# Designing a minibinder against an actinomycete carrier domain

A binder at this site had to cover exposed leucine, isoleucine and valine side chains lying close to acidic and basic ones. Burying hydrocarbon is generally favorable, whereas taking water away from a charge is costly unless a partner replaces it. The target posing this problem was a carrier domain-containing protein from Actinomycetes, and the binder was a helical protein of 65 residues.

Target sequence: MLNDAHITDIVTSAIIDLLGDLHDEHDDIPLDATFAEVGLNSLMLARLVIALETEVGVDPFTGDRSIVDVHTVRELVAVYAEVAGDEQSAALAR

Starting binder: MSKRRVKKKITKLFVEFGLDDEEILRDFVDDWNETNPDVKISDDDFDELFKMIKKGKAEKDAAAQ

Computed backbone of the complex, before any changes:
């Protein structure tokens, strides 16, 4: 299973799906852009977080970390990749 | 994801973003039910969610003073 590259594809595809007609289909999602710069509002971000938990299979926002502290697409990918890696490591240790 | 867990996550996210408008929640829930027919949010679930979101928003606003 791919780690960061696969999660990047999942996150960017989910963002494209949320944007729908608002997204120029010929442009990639810039990873260093803020959510506002790519056109995501708060309702779309709520949808995104719930969708990503299903797609990636982890929830990085269960503790003190909040989605409001994550500002860019790259940061979002990083938090899912980190938690997915930690859960994979914990499962192997059993 | 169980319906109880989804309802808890919706409440948390909506409170965090300040999304305490009934029409916004309806829009989210309608989209959710269309794409997640096995984990539908009923009208009773909706009423509970909205109450919990309004309560959480009020508690958040009080703490921010």
């Amino acid at each position: 299973m791919l780690n960061d590259a696969h999660i990047t594809d999942i996150v960017t595809s989910a963002i494209i799906d949320l944007l729908g007609d608002l997204h120029d289909e010929h442009d990639d999602i810039p990873l260093d852009a803020t959510f506002a710069e790519v056109g995501l509002n708060s309702l779309m971000l709520a949808r995104l977080v719930i969708a990503l938990e299903t797609e990636v299979g982890v929830d990085p926002f269960t503790g003190d970390r909040s989605i409001v502290d994550v500002h860019t697409v790259r940061e979002l990918v990083a938090v899912y990749a980190e938690v997915a890696g930690d859960e994979q490591s914990a499962a192997l240790a059993r | 994801m169980s319906k109880r867990r989804v309802k808890k996550k919706i409440t948390k996210l909506f409170v965090e973003f300040g999304l305490d408008d009934e029409e916004i929640l309806r829009d989210f829930v309608d989209d959710w039910n269309e794409t997640n027919p096995d984990v539908k949010i009923s009208d009773d679930d909706f009423d509970e969610l909205f109450k919990m979101i309004k309560k959480g928003k009020a508690e958040k606003d009080a703490a921010a003073q």

All structures and changes in binding described here came from computation, not from measurement.

The binder's first two helices faced a target helix bearing L43, A46, V49 and I50, with R47, E53 and the loop residue D59 supplying charges. Each mutant was made from, and compared with, the best design so far, called the template.

## 1. L19->M and N36->I

Here is what L19->M with N36->I did to this binder: it lowered the predicted affinity. In its loop, M19 touched the target's S42 and L43 just as leucine had, and loop position 36 made no lasting contact before or after. The contacts did not explain the loss, and the pair was dropped.

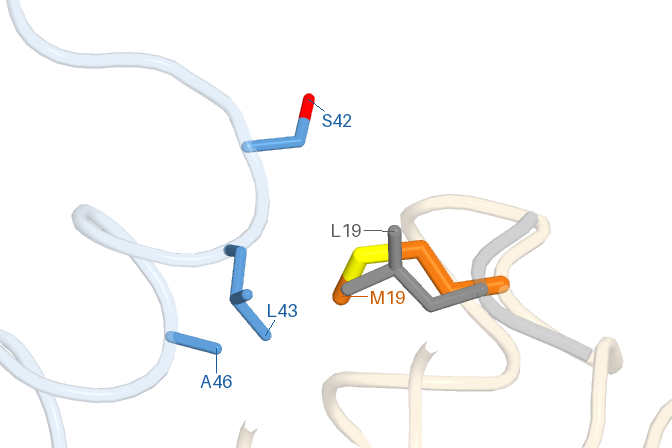
L19->M near target S42, L43 and A46, with the old side chain gray, the new one orange and target residues blue. Each close-up shows one of several predicted models, with close polar atoms joined by dashes; some don't hold up in repeat predictions, and the text doesn't count them.

## 2. W32->Y and T35->K

The modeled complex suggested that W32->Y with T35->K left binding about the same. In helix 2, the smaller tyrosine ring still covered the target's I50, while position 35 stayed out of the interface. The full tryptophan ring therefore seemed unnecessary, but with no gain the template stood.

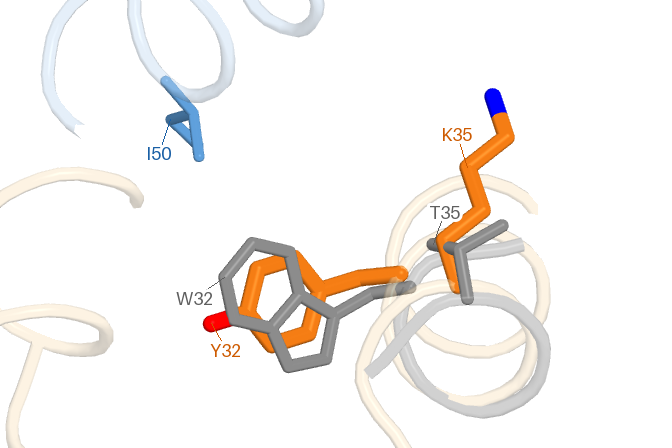
W32->Y and T35->K, with target I50.

## 3. K9->L and I10->K

The mutant carrying K9->L and I10->K was expected to bind far more weakly than the template. In helix 1, K9 had lain against the target's I50 and formed salt bridges with E53 and D59, while I10 had only grazed I50. The mutant could not be placed reliably on the target and was discarded. Removing one charge or introducing the other might have been responsible.

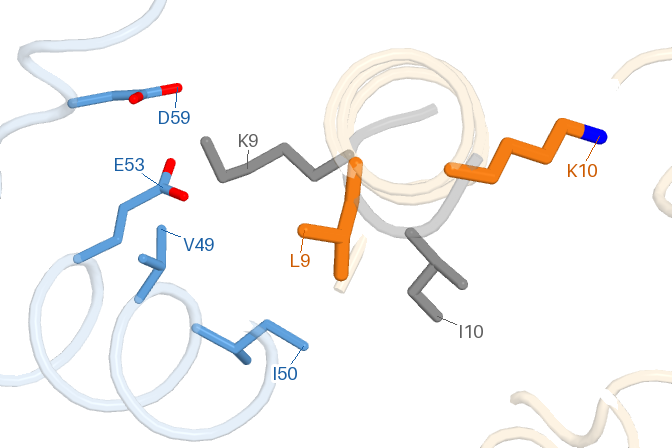
K9->L and I10->K near target V49, I50, E53 and D59.

## 4. K40->R

For K40->R, the computed effect on binding was neutral. Neither side chain at this loop position held a contact with the target, and the charge was conserved. The template kept its lysine.

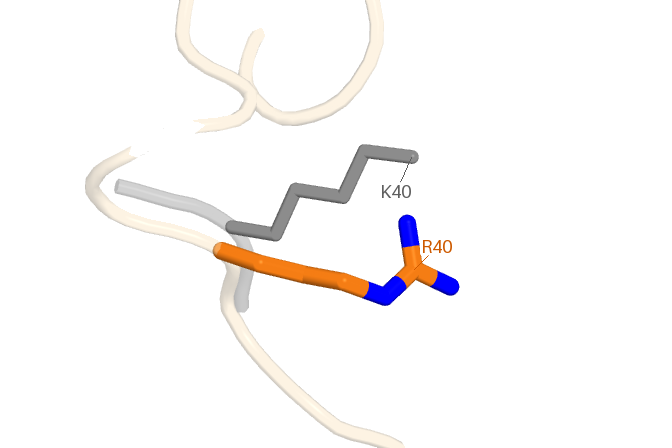
K40->R, with no target residue close enough to be drawn.

## 5. K9->R

Relative to the template, K9->R gave a roughly equivalent binder in the prediction. Arginine, another long chain with a positive tip, preserved the contact with target I50 and the salt bridges to E53 and D59. The binder's R5 lost its own pairing with D59, and the mutation was not adopted.

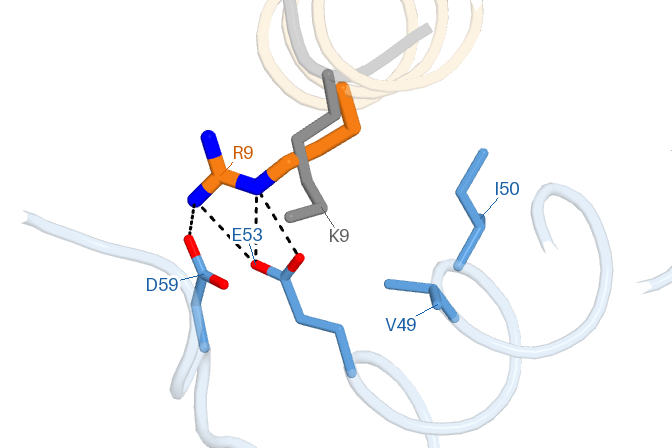
K9->R beside target I50, E53 and D59.

## 6. K9->Y

The thing to know about K9->Y is that it weakened the modeled interaction. Tyrosine lay against the target's E53 and D59 and hydrogen-bonded to D59, but gave up lysine's salt bridges and its contact with I50. The rigid ring perhaps could not follow the path of a flexible chain. K9 stayed.

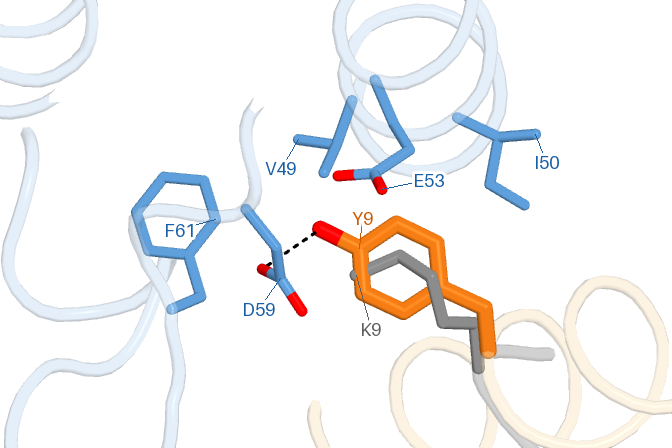
K9->Y among target I50, E53, D59 and F61.

## 7. K9->M

K9->M kept the predicted affinity essentially unchanged and was not carried forward. Methionine formed no salt bridges but rested against the target's I50 and E53. The binder's K12 paired with D59, as it also had in the tyrosine mutant, so that pairing could not explain the difference between them. A flexible chain reaching I50 apparently mattered more here than charge.

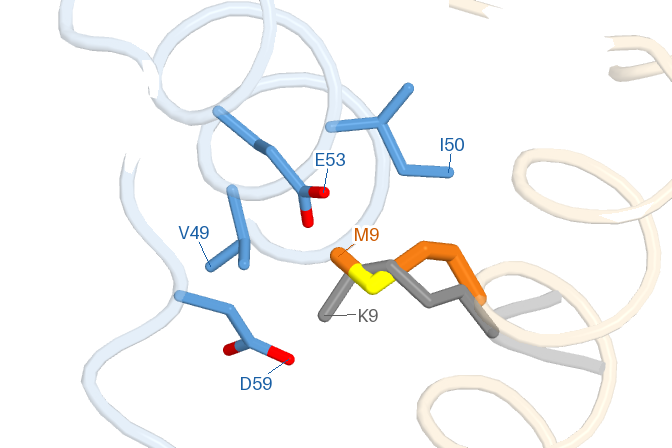
K9->M beside target I50, E53 and D59.

## 8. R5->I and L13->K

In the model, R5->I with L13->K loosened binding greatly. Both sat in helix 1. Isoleucine lost R5's salt bridges to the target's E53 and D59. L13 had covered target A46, V49 and I50, whereas lysine left A46 and reached for D59. This rejected mutant alone could not show which mutation was costly.

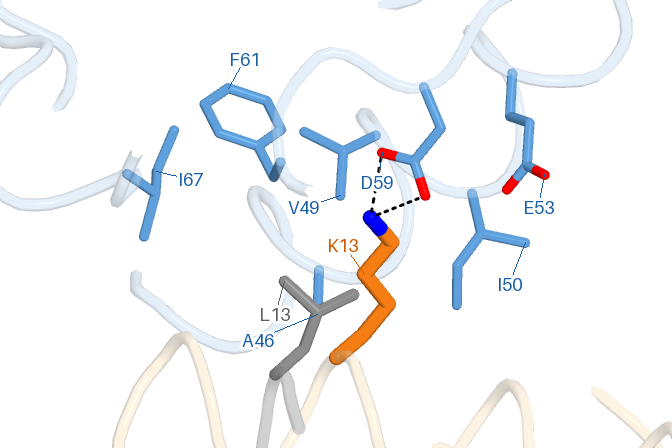
L13->K near target A46, V49, I50 and D59.

## 9. L13->K

With L13->K alone, binding was expected to be much weaker than the template's. Lysine again left the target's A46, stayed against V49 and I50, and paired with D59. This mutation thus sufficed for a large loss, probably because a new salt bridge could not repay putting a charge into a nonpolar patch. L13 was retained.

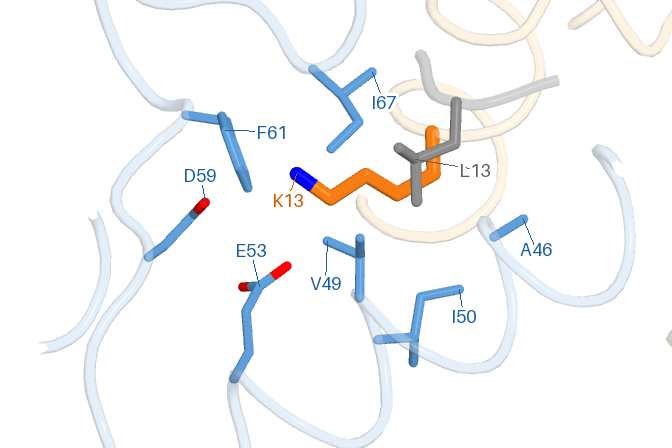
L13->K on its own, with target A46, V49, I50 and D59.

## 10. F28->D

The predicted effect of F28->D was strongly unfavorable. From helix 2, the phenylalanine ring had spanned the target's L43, R47 and I50, and without it no dependable binding arrangement emerged. Although R47 offered an opposite charge, a short carboxylate presumably could not replace that broad nonpolar surface. F28 remained.

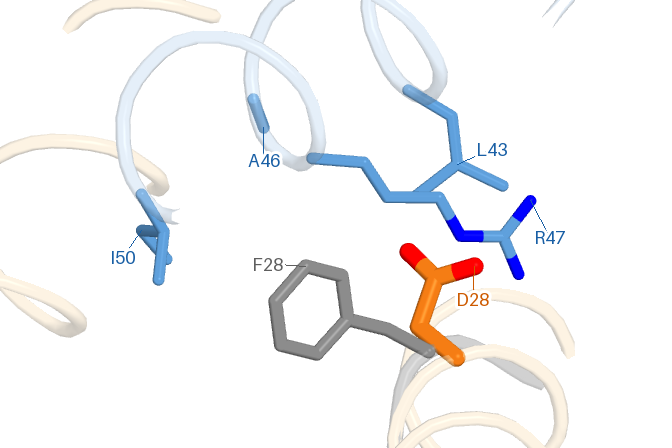
F28->D overlaid on the template's pose, with target L43, A46, R47 and I50.

## 11. L13->G and F17->Y

Compared with the template, L13->G with F17->Y made a far poorer binder by prediction. Glycine merely brushed the target's A46 and left V49 and I50. One turn along helix 1, tyrosine kept phenylalanine's contacts with target S42, L45, A46 and I67, but not V68. Glycine removes packing and tends to destabilize helices, making it the likelier cause, though the hydroxyl was not tested separately. Neither mutation was kept.

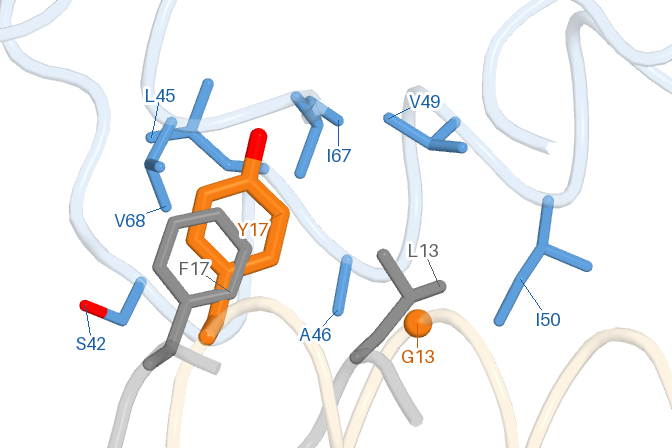
L13->G and F17->Y facing target S42, L45, A46, V49, I50, I67 and V68.

## 12. D31->T

The main point about D31->T was that it left the computed interaction nearly as it was. Threonine in helix 2 still touched the target's R47 but could not form aspartate's salt bridge. That ion pair seemed to add little, perhaps because water competed for it. The template was unchanged.

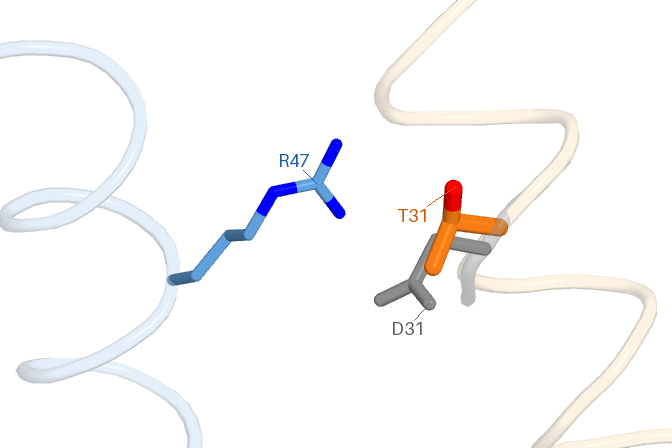
D31->T next to target R47.

## 13. I10->V and K12->L

Together, I10->V and K12->L held the predicted affinity about level. Valine, like isoleucine, only skimmed the target's I50. Leucine gave up K12's hydrogen bond to the backbone of target F61 and made just a glancing contact there. That bond appeared dispensable in this pair, which was not adopted.

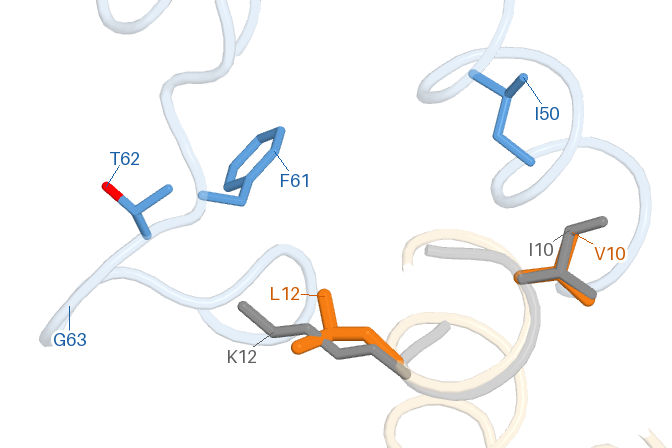
I10->V and K12->L near target I50, F61, T62 and G63.

## 14. W32->I

The modeled complex indicated that W32->I made no clear difference to binding. Isoleucine still met the target's I50, as tryptophan and tyrosine had. Position 32 evidently could supply its nonpolar contact without a ring. W32 stayed in the template.

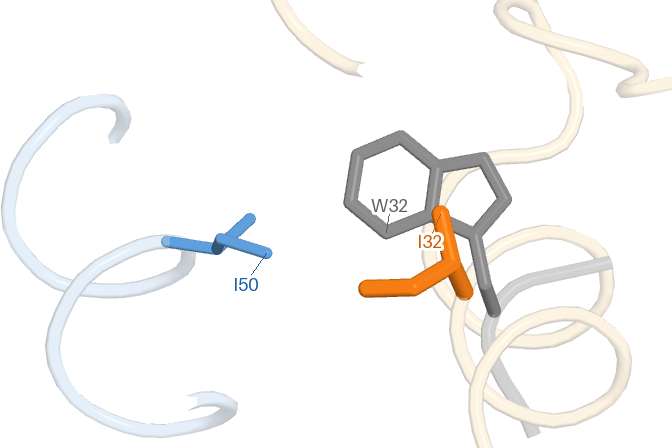
W32->I against target I50.

## 15. F17->M

The F17->M mutant was expected to bind on a par with the template. Methionine retained the target's S42, L45, A46 and I67 and lost V68. An aromatic ring thus seemed optional here too, although the mutation earned no place in the template.

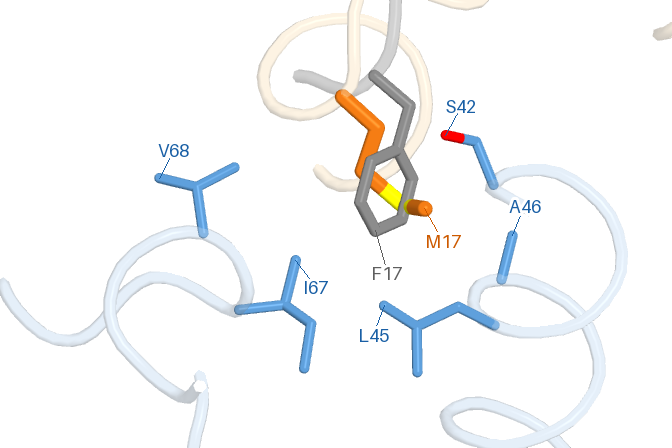
F17->M among target S42, L45, A46, I67 and V68.

## 16. M1->K and F28->I

For M1->K with F28->I, the computed effect was unfavorable. At the N-terminus, lysine lost methionine's contact with the target's E53, despite their opposite charges. Isoleucine kept target R47 and I50 but no longer reached L43. Reduced coverage from position 28 was a plausible cause, but the mutations were not separated, and both were dropped.

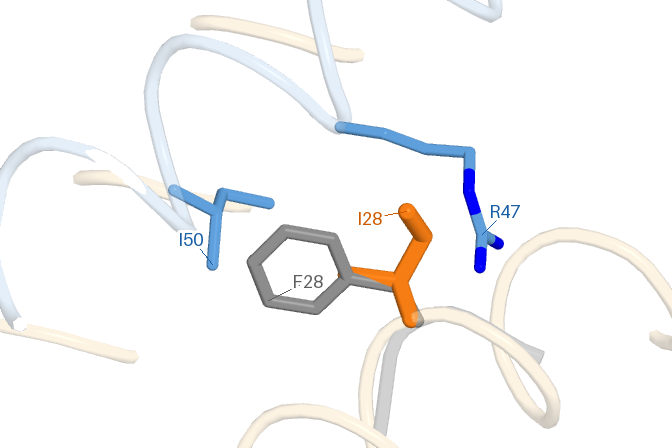
F28->I with target R47 and I50, the old binder overlaid on the new pose.

## 17. F17->L

Relative to the template, F17->L made a better predicted binder. Leucine kept the target's S42, A46 and I67 while giving up L45 and V68. Along helix 1, K9 gained contact with target V49, L13 with I67, and E16 rested against S66, though L19 left L43. A compact, branched side chain may have let the helix seat better than the ring or the longer methionine had. This mutant became the template.

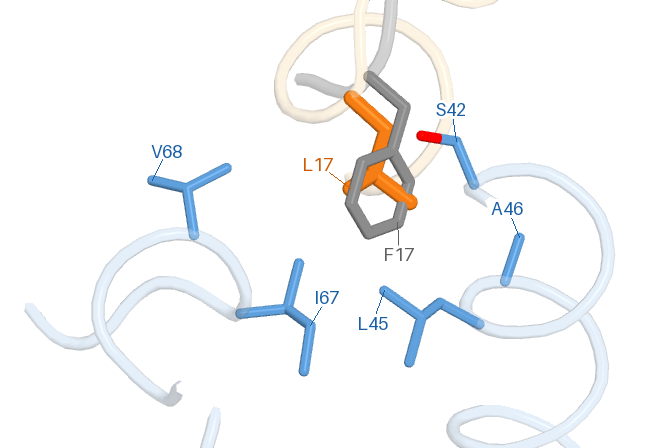
F17->L among target S42, L45, A46, I67 and V68.

## 18. D27->E and K57->R

The notable thing about D27->E with K57->R was that it strengthened the modeled interaction further. In helix 2, D27 had engaged the target's R47 through a salt bridge and a backbone hydrogen bond, whereas the longer glutamate lay against L43 instead. Position 57, in helix 3, had no persistent target contact either way. Covering L43 may have helped, but neither mutation was tested alone. Both were kept.

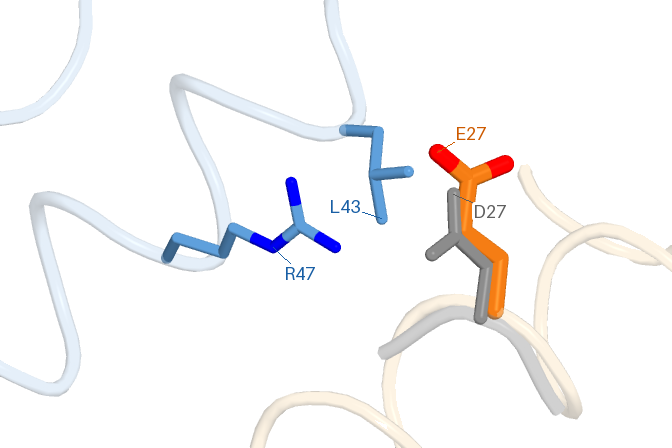
D27->E near target L43 and R47.

## What the target asked of a binder

The best design carried F17->L, D27->E and K57->R. It had a confidently modeled interface and was predicted to bind better than the start.

Final binder: MSKRRVKKKITKLFVELGLDDEEILREFVDDWNETNPDVKISDDDFDELFKMIKKGRAEKDAAAQ

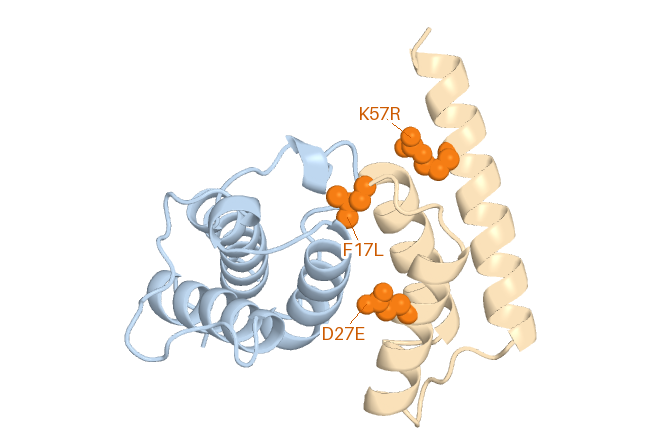
The final complex, with the target pale blue, the binder pale orange and the side chains that differ from the start as orange spheres.

The predictions favored a nonpolar center, with binder L13 over the target's A46, V49, I50 and I67, and F28 across L43, R47 and I50. At binder position 17, leucine was preferred to phenylalanine or methionine. Position 9 suited a long, flexible chain reaching target I50, charged or not, and position 32 accepted varied hydrophobic side chains against the same residue.

Polar contacts looked more negotiable. The binder's salt bridges from positions 27 and 31 to target R47 could each be given up, and E27 was favored only as tested, alongside R57. The predictions argued against lysine at 13, aspartate at 28 and tyrosine at 9, and, on the evidence of paired mutations only, against shrinking 13 or 28. Above all, they disfavored trading central nonpolar coverage for a charge, even with an opposite charge nearby.